Mutations in a nanobody designed against a Sphingomonadaceae cellulose synthase

The target was cellulose synthase from Sphingomonadaceae, represented by this sequence: MFIERIVEGTPTGLRGWPALVGAMVAEVRSGATEDQARGFFNTVGERLARMAPVDDVEDADVLRDRINALWSTIDFGRVAFRFDDQGIDIHHEGLPHVLGTEDDGLWTSVLGQILEGAYGAWFRSLGSGSHLHTRVIGWTDRGVDLRHGL

The starting nanobody, numbered sequentially rather than by an antibody scheme, was: QVQLVETGGGLVQAGGSLRLSCAASGSTFSTYAMGWFRQAPGKEREFVATISSSGGSTYYADSVKGRFTISRDNGKNMVYLQMHSLKPEDTAIYYCAASRLGGSRSRVLYAYWGQGTQVTVSS

Folding the sequences together gives this model.
Amino acid sequence: MFIERIVEGTPTGLRGWPALVGAMVAEVRSGATEDQARGFFNTVGERLARMAPVDDVEDADVLRDRINALWSTIDFGRVAFRFDDQGIDIHHEGLPHVLGTEDDGLWTSVLGQILEGAYGAWFRSLGSGSHLHTRVIGWTDRGVDLRHGL
Amino acid sequence: QVQLVETGGGLVQAGGSLRLSCAASGSTFSTYAMGWFRQAPGKEREFVATISSSGGSTYYADSVKGRFTISRDNGKNMVYLQMHSLKPEDTAIYYCAASRLGGSRSRVLYAYWGQGTQVTVSS
């Protein structure tokens, strides 16, 4: 399985990384409760957010562009935001589809939890209240939709 | 569904003082973080100050720290900007803004805006 995935077009600069990341994800999930695993992957998202601080950003286009620069660097897709008086819609597209030996259901769950952590951390650093949260709303064929609000 | 109306703008000499007021209509004022922003001709709207819904936390742009004070009176549905040591570069239209998400230097968190009041500081 691992060798076959590498042969079938895994990027040459990242040959073994999907399998290694998949093994790490599986080990975390097998050794933790659902709440502990979610907390872990939320914290992974928070670490990613610290790589692209936004606390000095005053404009929505600059915010989107700075976050997308990070996502581009790690090949994690791109985001668009829609702001309203109750919260923020987050449309994230182009996430990697495959982690080594992991099934798609596990991967989508982990990706969602990482993104909840990252976007939550960014909006909190912009001044969003501690009682607000970021949650996955649903998955689409192009990516994942999240909502920041109550 | 809050309406905001700013008052108290005008012409003032450099070094002078001015107090802006923002009256909010609506019964939910105490749940909003409030902010003041300003816009000089030909420039983008910039952050001035913000105050939490309770009044317990404030933040200021570096350019106004020590000179401006934001405050609020939730009993009267008012937010204020007390300005001292005014400079010609403070000349702008000043806007009051409200956010359910929290106080922020970023315009994107504020859903409601007043029409603005002009402050002109002569040299």

All structures and outcomes described here were computed, and none was tested in the laboratory.

The first design introduced p.Ser106Asn into the binder's CDR3 loop, and its predicted affinity was lower. Ser106 had only grazed the target's Val57, Glu58, Asp59 and Leu126. The variant could not be placed reliably, so any mismatch between a larger polar amide and this partly hydrophobic patch remained conjecture. The starting sequence stayed as the baseline.

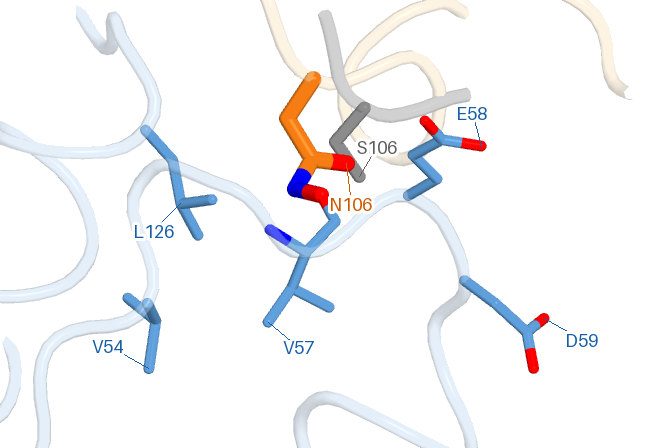
The p.Ser106Asn site, with the old side chain in gray, the new one in orange and target residues, including Val57, Glu58 and Leu126, in blue. Throughout, dashed lines are the polar contacts of just the one model drawn; the discussion ignores those that don't recur across predictions.

Two CDR3 mutations, p.Leu109Tyr and p.Tyr112His, were together predicted to strengthen binding greatly. Leu109 had rested against the target's Leu126, Gly127 and Ser128. Tyrosine kept Leu126 and Ser128, reached Phe83 and Ile88, and formed hydrogen bonds to Ser128 and the backbone of Phe123. Its ring and hydroxyl seemed well matched to a hydrophobic site with polar groups within reach. The binder's His112 retained the hydrogen bond to target Asp85 but lost the packing, while its Arg105 gained contact with target Val57 and Glu58. Although the contacts pointed to Tyr109, the mutations were not separated, and both entered the new baseline.

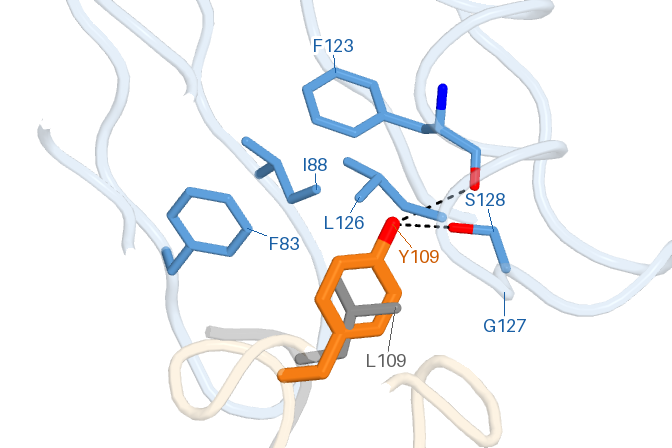
The p.Leu109Tyr mutation among target residues Phe83, Ile88, Phe123, Leu126 and Ser128.

With p.Arg100Phe, also in CDR3, predicted affinity was much lower. The binder's Arg100 had lain against Asp85, in a target loop, and formed a salt bridge with it. No dependable pose emerged for the variant, but an uncharged ring could not have replaced that pairing, which plausibly accounted for the loss. Arginine was retained.

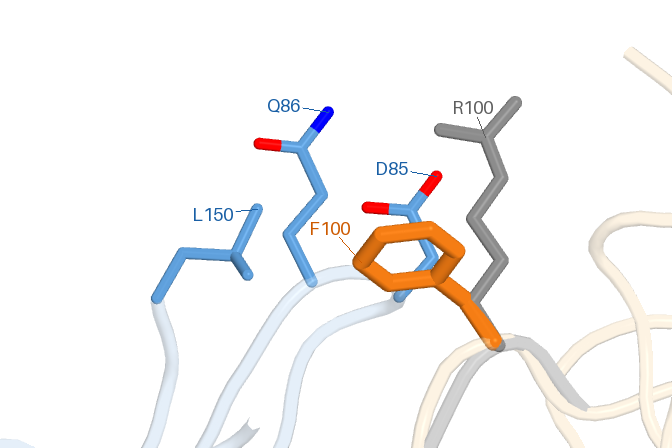
The p.Arg100Phe mutation beside target residues Asp85 and Gln86.

Combining p.Gly102Arg, p.Arg105Gln and p.Tyr109Asp was predicted to weaken binding severely. In the baseline, the binder's Gly102 had skimmed target Gly127 and Gly129, its Arg105 had packed along Asp56 to Glu58 with a salt bridge to Glu58, and its Tyr109 had occupied the site by Phe83. The variant's position was uncertain. Added bulk, a lost positive charge and a carboxylate among hydrophobic residues were all possible causes, and none of the mutations was kept.

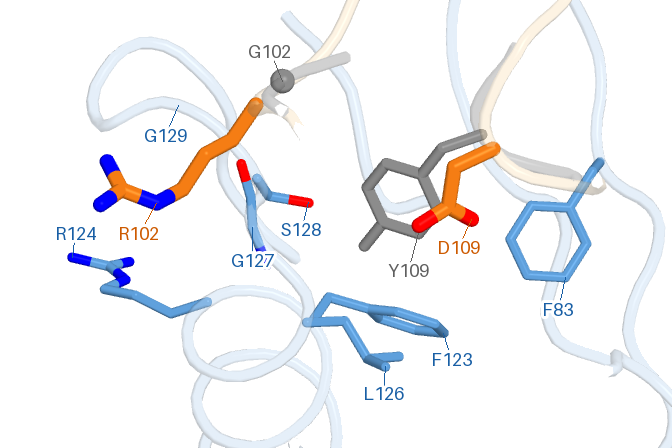
The p.Tyr109Asp and p.Gly102Arg mutations, laid onto the earlier design's pose, near target Phe83, Phe123 and Gly127 to Gly129.

The next design carried p.Gly103Leu, p.Ser106Arg and p.Arg107Val, and its predicted affinity was far below the baseline. The binder's Gly103 had lightly touched target Leu126 and Gly127, and its Ser106 had rested on Glu58. Its Arg107 had made a backbone hydrogen bond with Glu58 and a salt bridge with Asp59. Valine could not supply that charge, and the other substitutions may have crowded the loop, but no trustworthy pose was available to check this. The baseline stood.

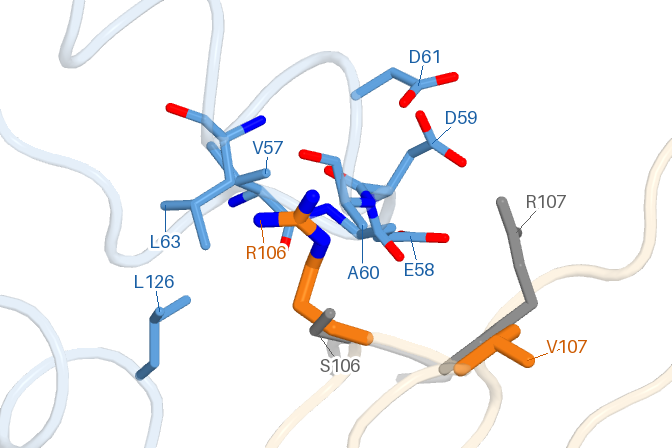
The p.Ser106Arg and p.Arg107Val mutations, superimposed on the earlier design's pose, beside target Val57 to Asp61.

The CDR3 mutations p.Gly103Ala, p.Ser106Thr and p.Ala111Thr were jointly predicted to strengthen binding. Where glycine had made only slight contact, the binder's Ala103 formed a backbone hydrogen bond with target Gly127. Thr106 kept serine's packing on target Glu58 and added a hydrogen bond to the Val57 backbone, while Thr111 lay against Asp85 as alanine had. The binder's framework residue Phe47 also reached Glu58, although Arg105 lost its salt bridge there. These modest enlargements may have seated the loop more closely, but none could be credited alone. This design became the baseline.

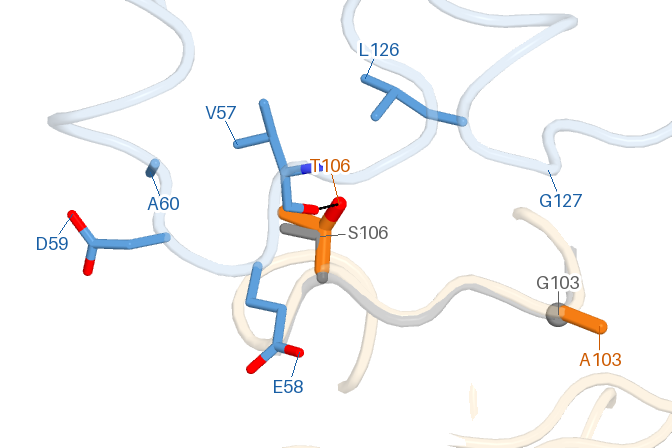
The p.Ser106Thr and p.Gly103Ala mutations near target Val57, Glu58, Leu126 and Gly127.

Predicted affinity was much lower after p.Leu101Pro. This CDR3 leucine had packed against the target's Gln86, Ile88 and Leu132. Proline preserved the backbone hydrogen bond with Gly129 but lost the packing, and the binder's Arg107 no longer packed against target Asp59. The backbone bond was apparently insufficient without a side chain long enough to reach the hydrophobic residues, so leucine stayed.

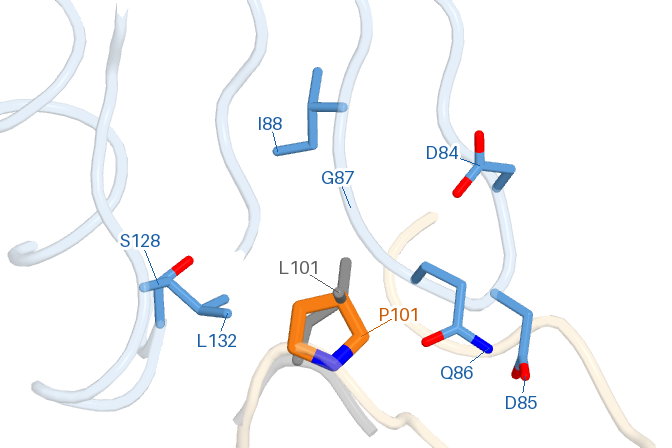
The p.Leu101Pro mutation with target residues Gln86, Ile88 and Leu132.

Enlarging the ring at binder position 109 through p.Tyr109Trp was predicted to weaken binding sharply. Tryptophan packed against the target's Phe83, Ile88, Phe123 and Leu126, and the binder's Arg105 recovered its salt bridge with target Glu58. However, tyrosine's hydrogen bonds to Ser128 and the Phe123 backbone disappeared. Hydrophobic bulk seemed a poor substitute for a well-placed hydroxyl, and the baseline was unchanged.

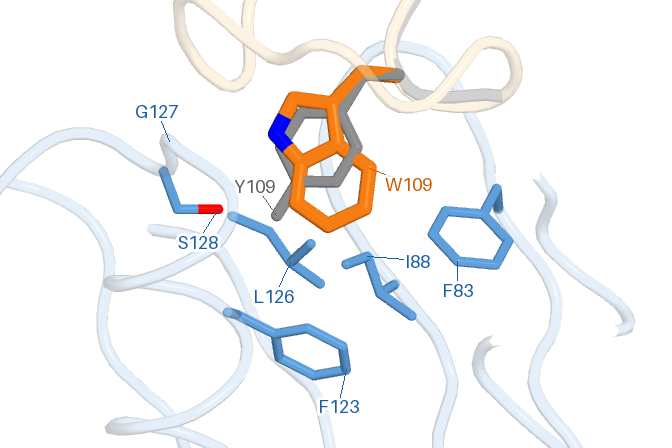
The p.Tyr109Trp mutation among target Phe83, Ile88, Phe123, Leu126 and Ser128.

A design combining p.Ser104Asn, p.Arg105Met and p.Val108Ile had far lower predicted affinity. In the baseline CDR3, Ser104 had hydrogen-bonded to the backbone of target Leu126, Arg105 had bonded to the Asp55 backbone while lying along Asp56 to Glu58, and Val108 had contacted Ala60 and Phe83. Methionine removed a positive charge beside an acidic loop, and the other changes added bulk. With the binding mode unresolved, the loss could not be apportioned, and the design was set aside.

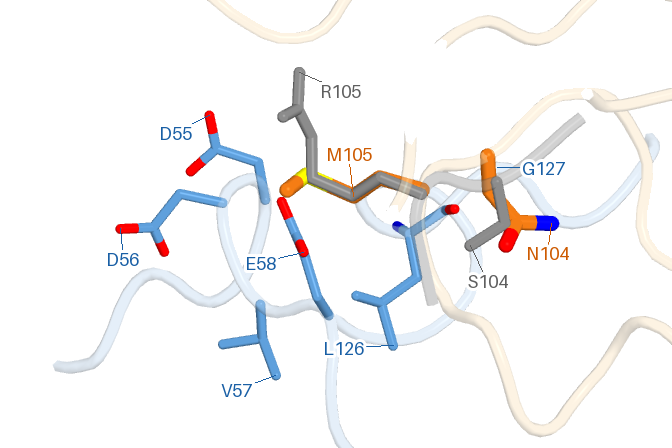
The p.Arg105Met and p.Ser104Asn mutations, laid onto the earlier design's pose, near target Asp55 to Glu58 and Leu126.

On its own, p.Arg105Thr was predicted to weaken binding greatly. The variant gave no reliable pose, but threonine lacked both the reach and the charge that the binder's arginine had brought to the target's acidic stretch from Asp55 to Glu58. Either property could have mattered, even though the baseline showed no salt bridge at this position. Arg105 was kept.

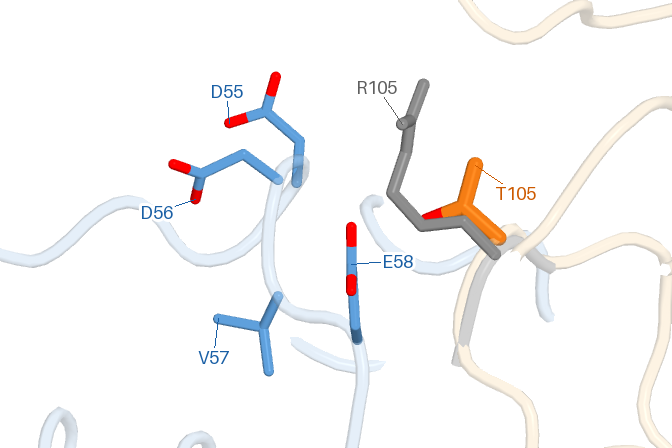
The p.Arg105Thr mutation beside target Asp55, Asp56, Val57 and Glu58.

When p.Leu101Ser, p.Gly102Pro and p.Tyr109Phe were introduced together, predicted affinity was much lower. Serine removed the binder side chain that had reached target Ile88 and Leu132, proline restricted a backbone running close to Gly127 through Gly129, and phenylalanine lacked the hydroxyl for bonding to Phe123 and Ser128. Each was a plausible liability, but the new contacts could not be established and the baseline remained.

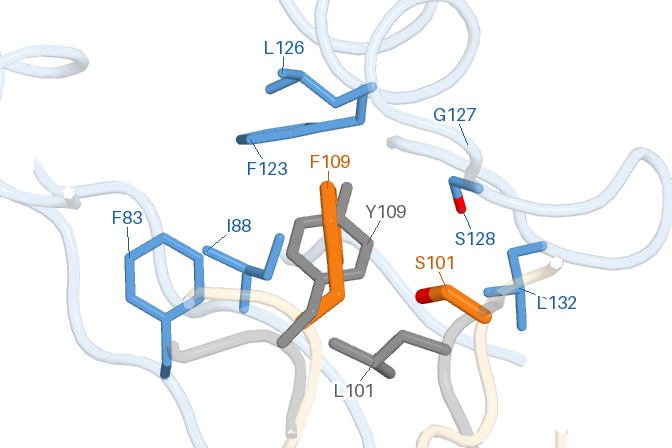
The p.Tyr109Phe and p.Leu101Ser mutations with target Phe83, Ile88, Phe123, Ser128 and Leu132.

The pair p.Ser104Gly and p.Thr106Asp was predicted to weaken binding substantially. The binder's Ser104 and Thr106 had hydrogen-bonded to the target backbone at Leu126 and Val57, respectively. Glycine offered no hydroxyl, and aspartate would have brought a negative charge near target Glu58 and Asp59. Repulsion was a reasonable inference, although no convincing pose supported it. Neither mutation was carried forward.

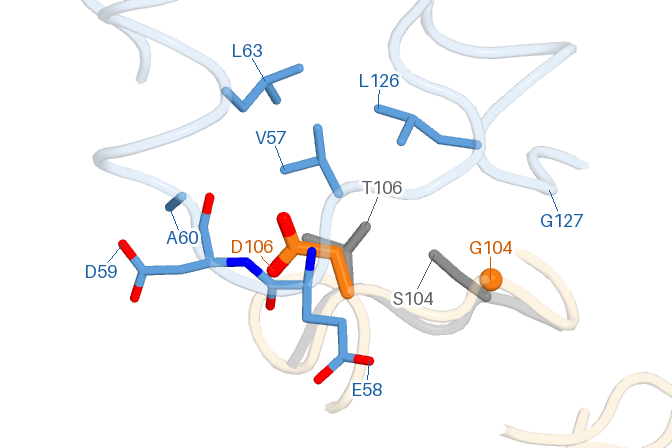
The p.Thr106Asp and p.Ser104Gly mutations, overlaid on the earlier design's pose, near target Val57, Glu58, Asp59 and Leu126.

Introducing amides with p.Arg105Asn and p.Tyr109Gln gave a far lower predicted affinity. The complex could not be modelled with confidence. Both new side chains could form hydrogen bonds, but asparagine lacked arginine's length and charge beside the target's acidic loop, and glutamine had no ring to set against target Phe83 and Leu126. The baseline was retained.

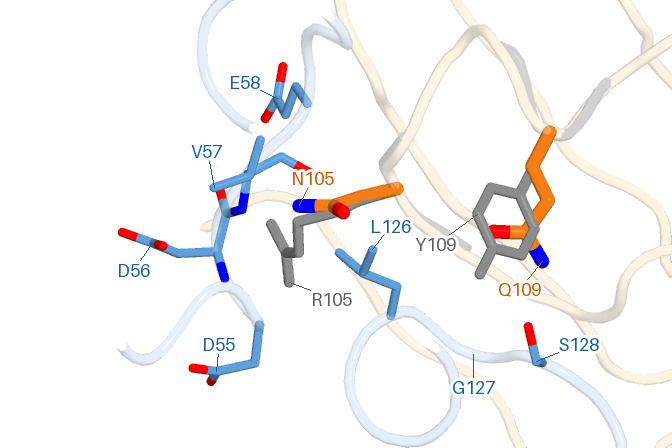
The p.Arg105Asn and p.Tyr109Gln mutations, laid onto the earlier design's pose, with target Asp55 to Glu58 and Leu126 to Ser128.

Together, p.Ser104Asp, p.Arg105Lys and p.Tyr109His were predicted to weaken binding markedly. Lysine preserved the charge at binder position 105 and histidine kept a ring at 109, though one probably too short to reproduce tyrosine's hydrogen bonds. Aspartate could not normally donate the bond that Ser104 had made to the backbone of target Leu126. Because the pose was uncertain and the changes came together, lysine's own effect was unknown. The design was dropped.

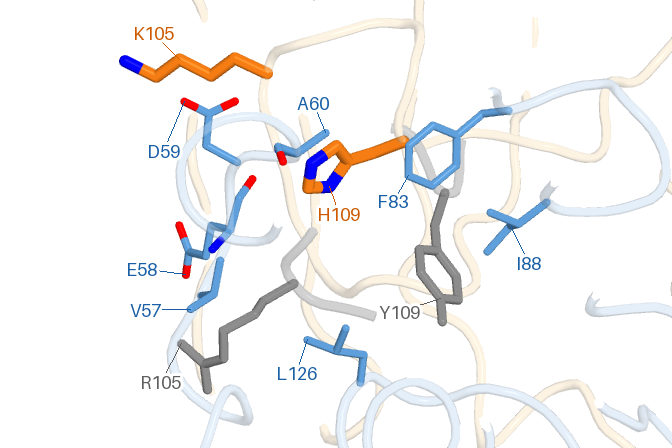
The p.Tyr109His and p.Arg105Lys mutations near target Val57 to Ala60, Phe83, Ile88 and Leu126.

For p.Leu101Val with p.Tyr109Phe, predicted affinity was much lower than the baseline. The binder's Val101 held the backbone bond to target Gly129 and touched Ser128 and Leu132, but lost Gln86 and Ile88. Phe109 packed against target Phe83, Ile88, Phe123, Leu126 and Ser128 without tyrosine's hydrogen bonds. These losses echoed those seen with proline and tryptophan, though their shares could not be separated. Neither change was adopted.

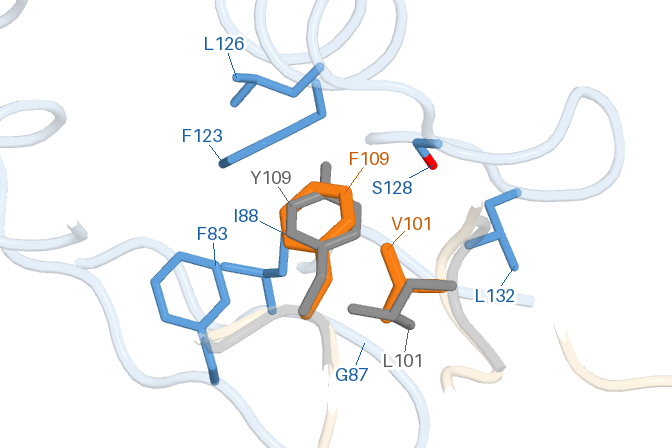
The p.Leu101Val and p.Tyr109Phe mutations among target Phe83, Ile88, Phe123, Ser128 and Leu132.

The single mutation p.Val108Tyr was predicted to weaken binding considerably. Tyrosine contacted the same target residues as valine, Ala60 and Phe83, while the binder's neighbouring Arg107 lost packing against target Asp59. The larger ring may have disturbed the loop, but the contacts explained little of so large a fall. Valine remained.

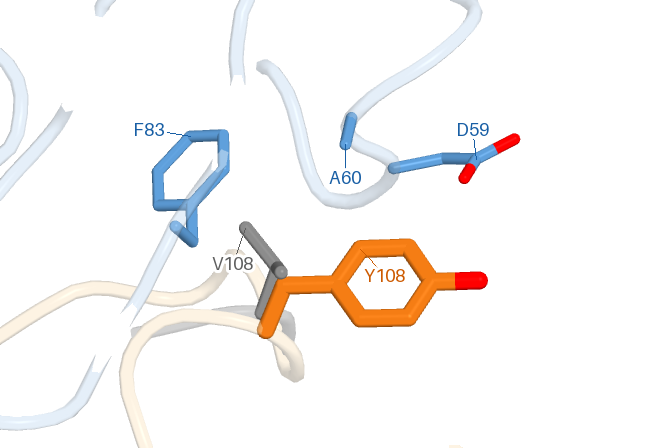
The p.Val108Tyr mutation beside target Asp59, Ala60 and Phe83.

With p.Thr106Leu, predicted affinity was higher. Leucine gave up threonine's hydrogen bond to the target's Val57 backbone but packed against Val57, Glu58, Asp59, Phe83 and Leu126. The binder's Tyr109 regained contact with target Ile88, whereas its Arg105 lost the Asp55 hydrogen bond and its packing on Val57 and Glu58. Nonpolar contact across this patch apparently outweighed those losses, consistent with the poor result for the similarly sized but polar asparagine. The mutation was carried forward.

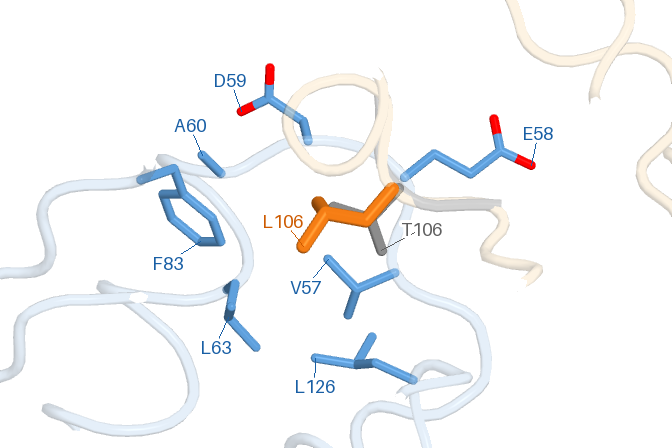
The p.Thr106Leu mutation among target Val57, Glu58, Asp59, Phe83 and Leu126.

That design was the best overall, with a confidently modelled interface and a predicted affinity far higher than at the start. It carried p.Gly103Ala, p.Ser106Leu, p.Leu109Tyr, p.Ala111Thr and p.Tyr112His, giving this sequence: QVQLVETGGGLVQAGGSLRLSCAASGSTFSTYAMGWFRQAPGKEREFVATISSSGGSTYYADSVKGRFTISRDNGKNMVYLQMHSLKPEDTAIYYCAASRLGASRLRVYYTHWGQGTQVTVSS

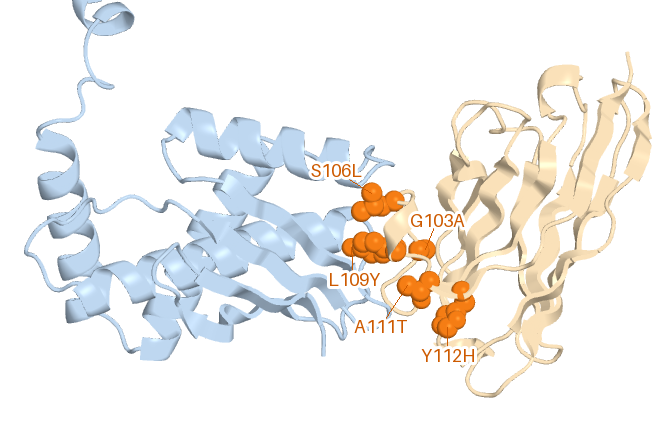
The whole final complex, with the target in pale blue, the binder in pale orange and side chains that differ from the start as orange spheres.

Overall, the predictions favored a CDR3 that covered the target's hydrophobic Phe83, Ile88, Leu126 and Leu132 while presenting arginines to the acidic loops nearby. Binder positions 101 and 106 were best served by leucine, 108 by a compact valine, and 109 by tyrosine, whose hydroxyl could bond to target Phe123 and Ser128. Arginine was preferred at binder position 100, near target Asp85, and at 105, near Asp56, although the sparse final contacts of Arg105 did not explain its importance. Support for the binder's Arg107, paired with target Asp59, and for small residues at 102 to 104, where Ala103 and Ser104 bonded to the target backbone, came only from combined mutations. The predictions argued against removing these positive charges, shortening the side chain at 101, placing asparagine or probably a charged residue at 106, adding a ring at 108, or giving up the tyrosine hydroxyl at 109.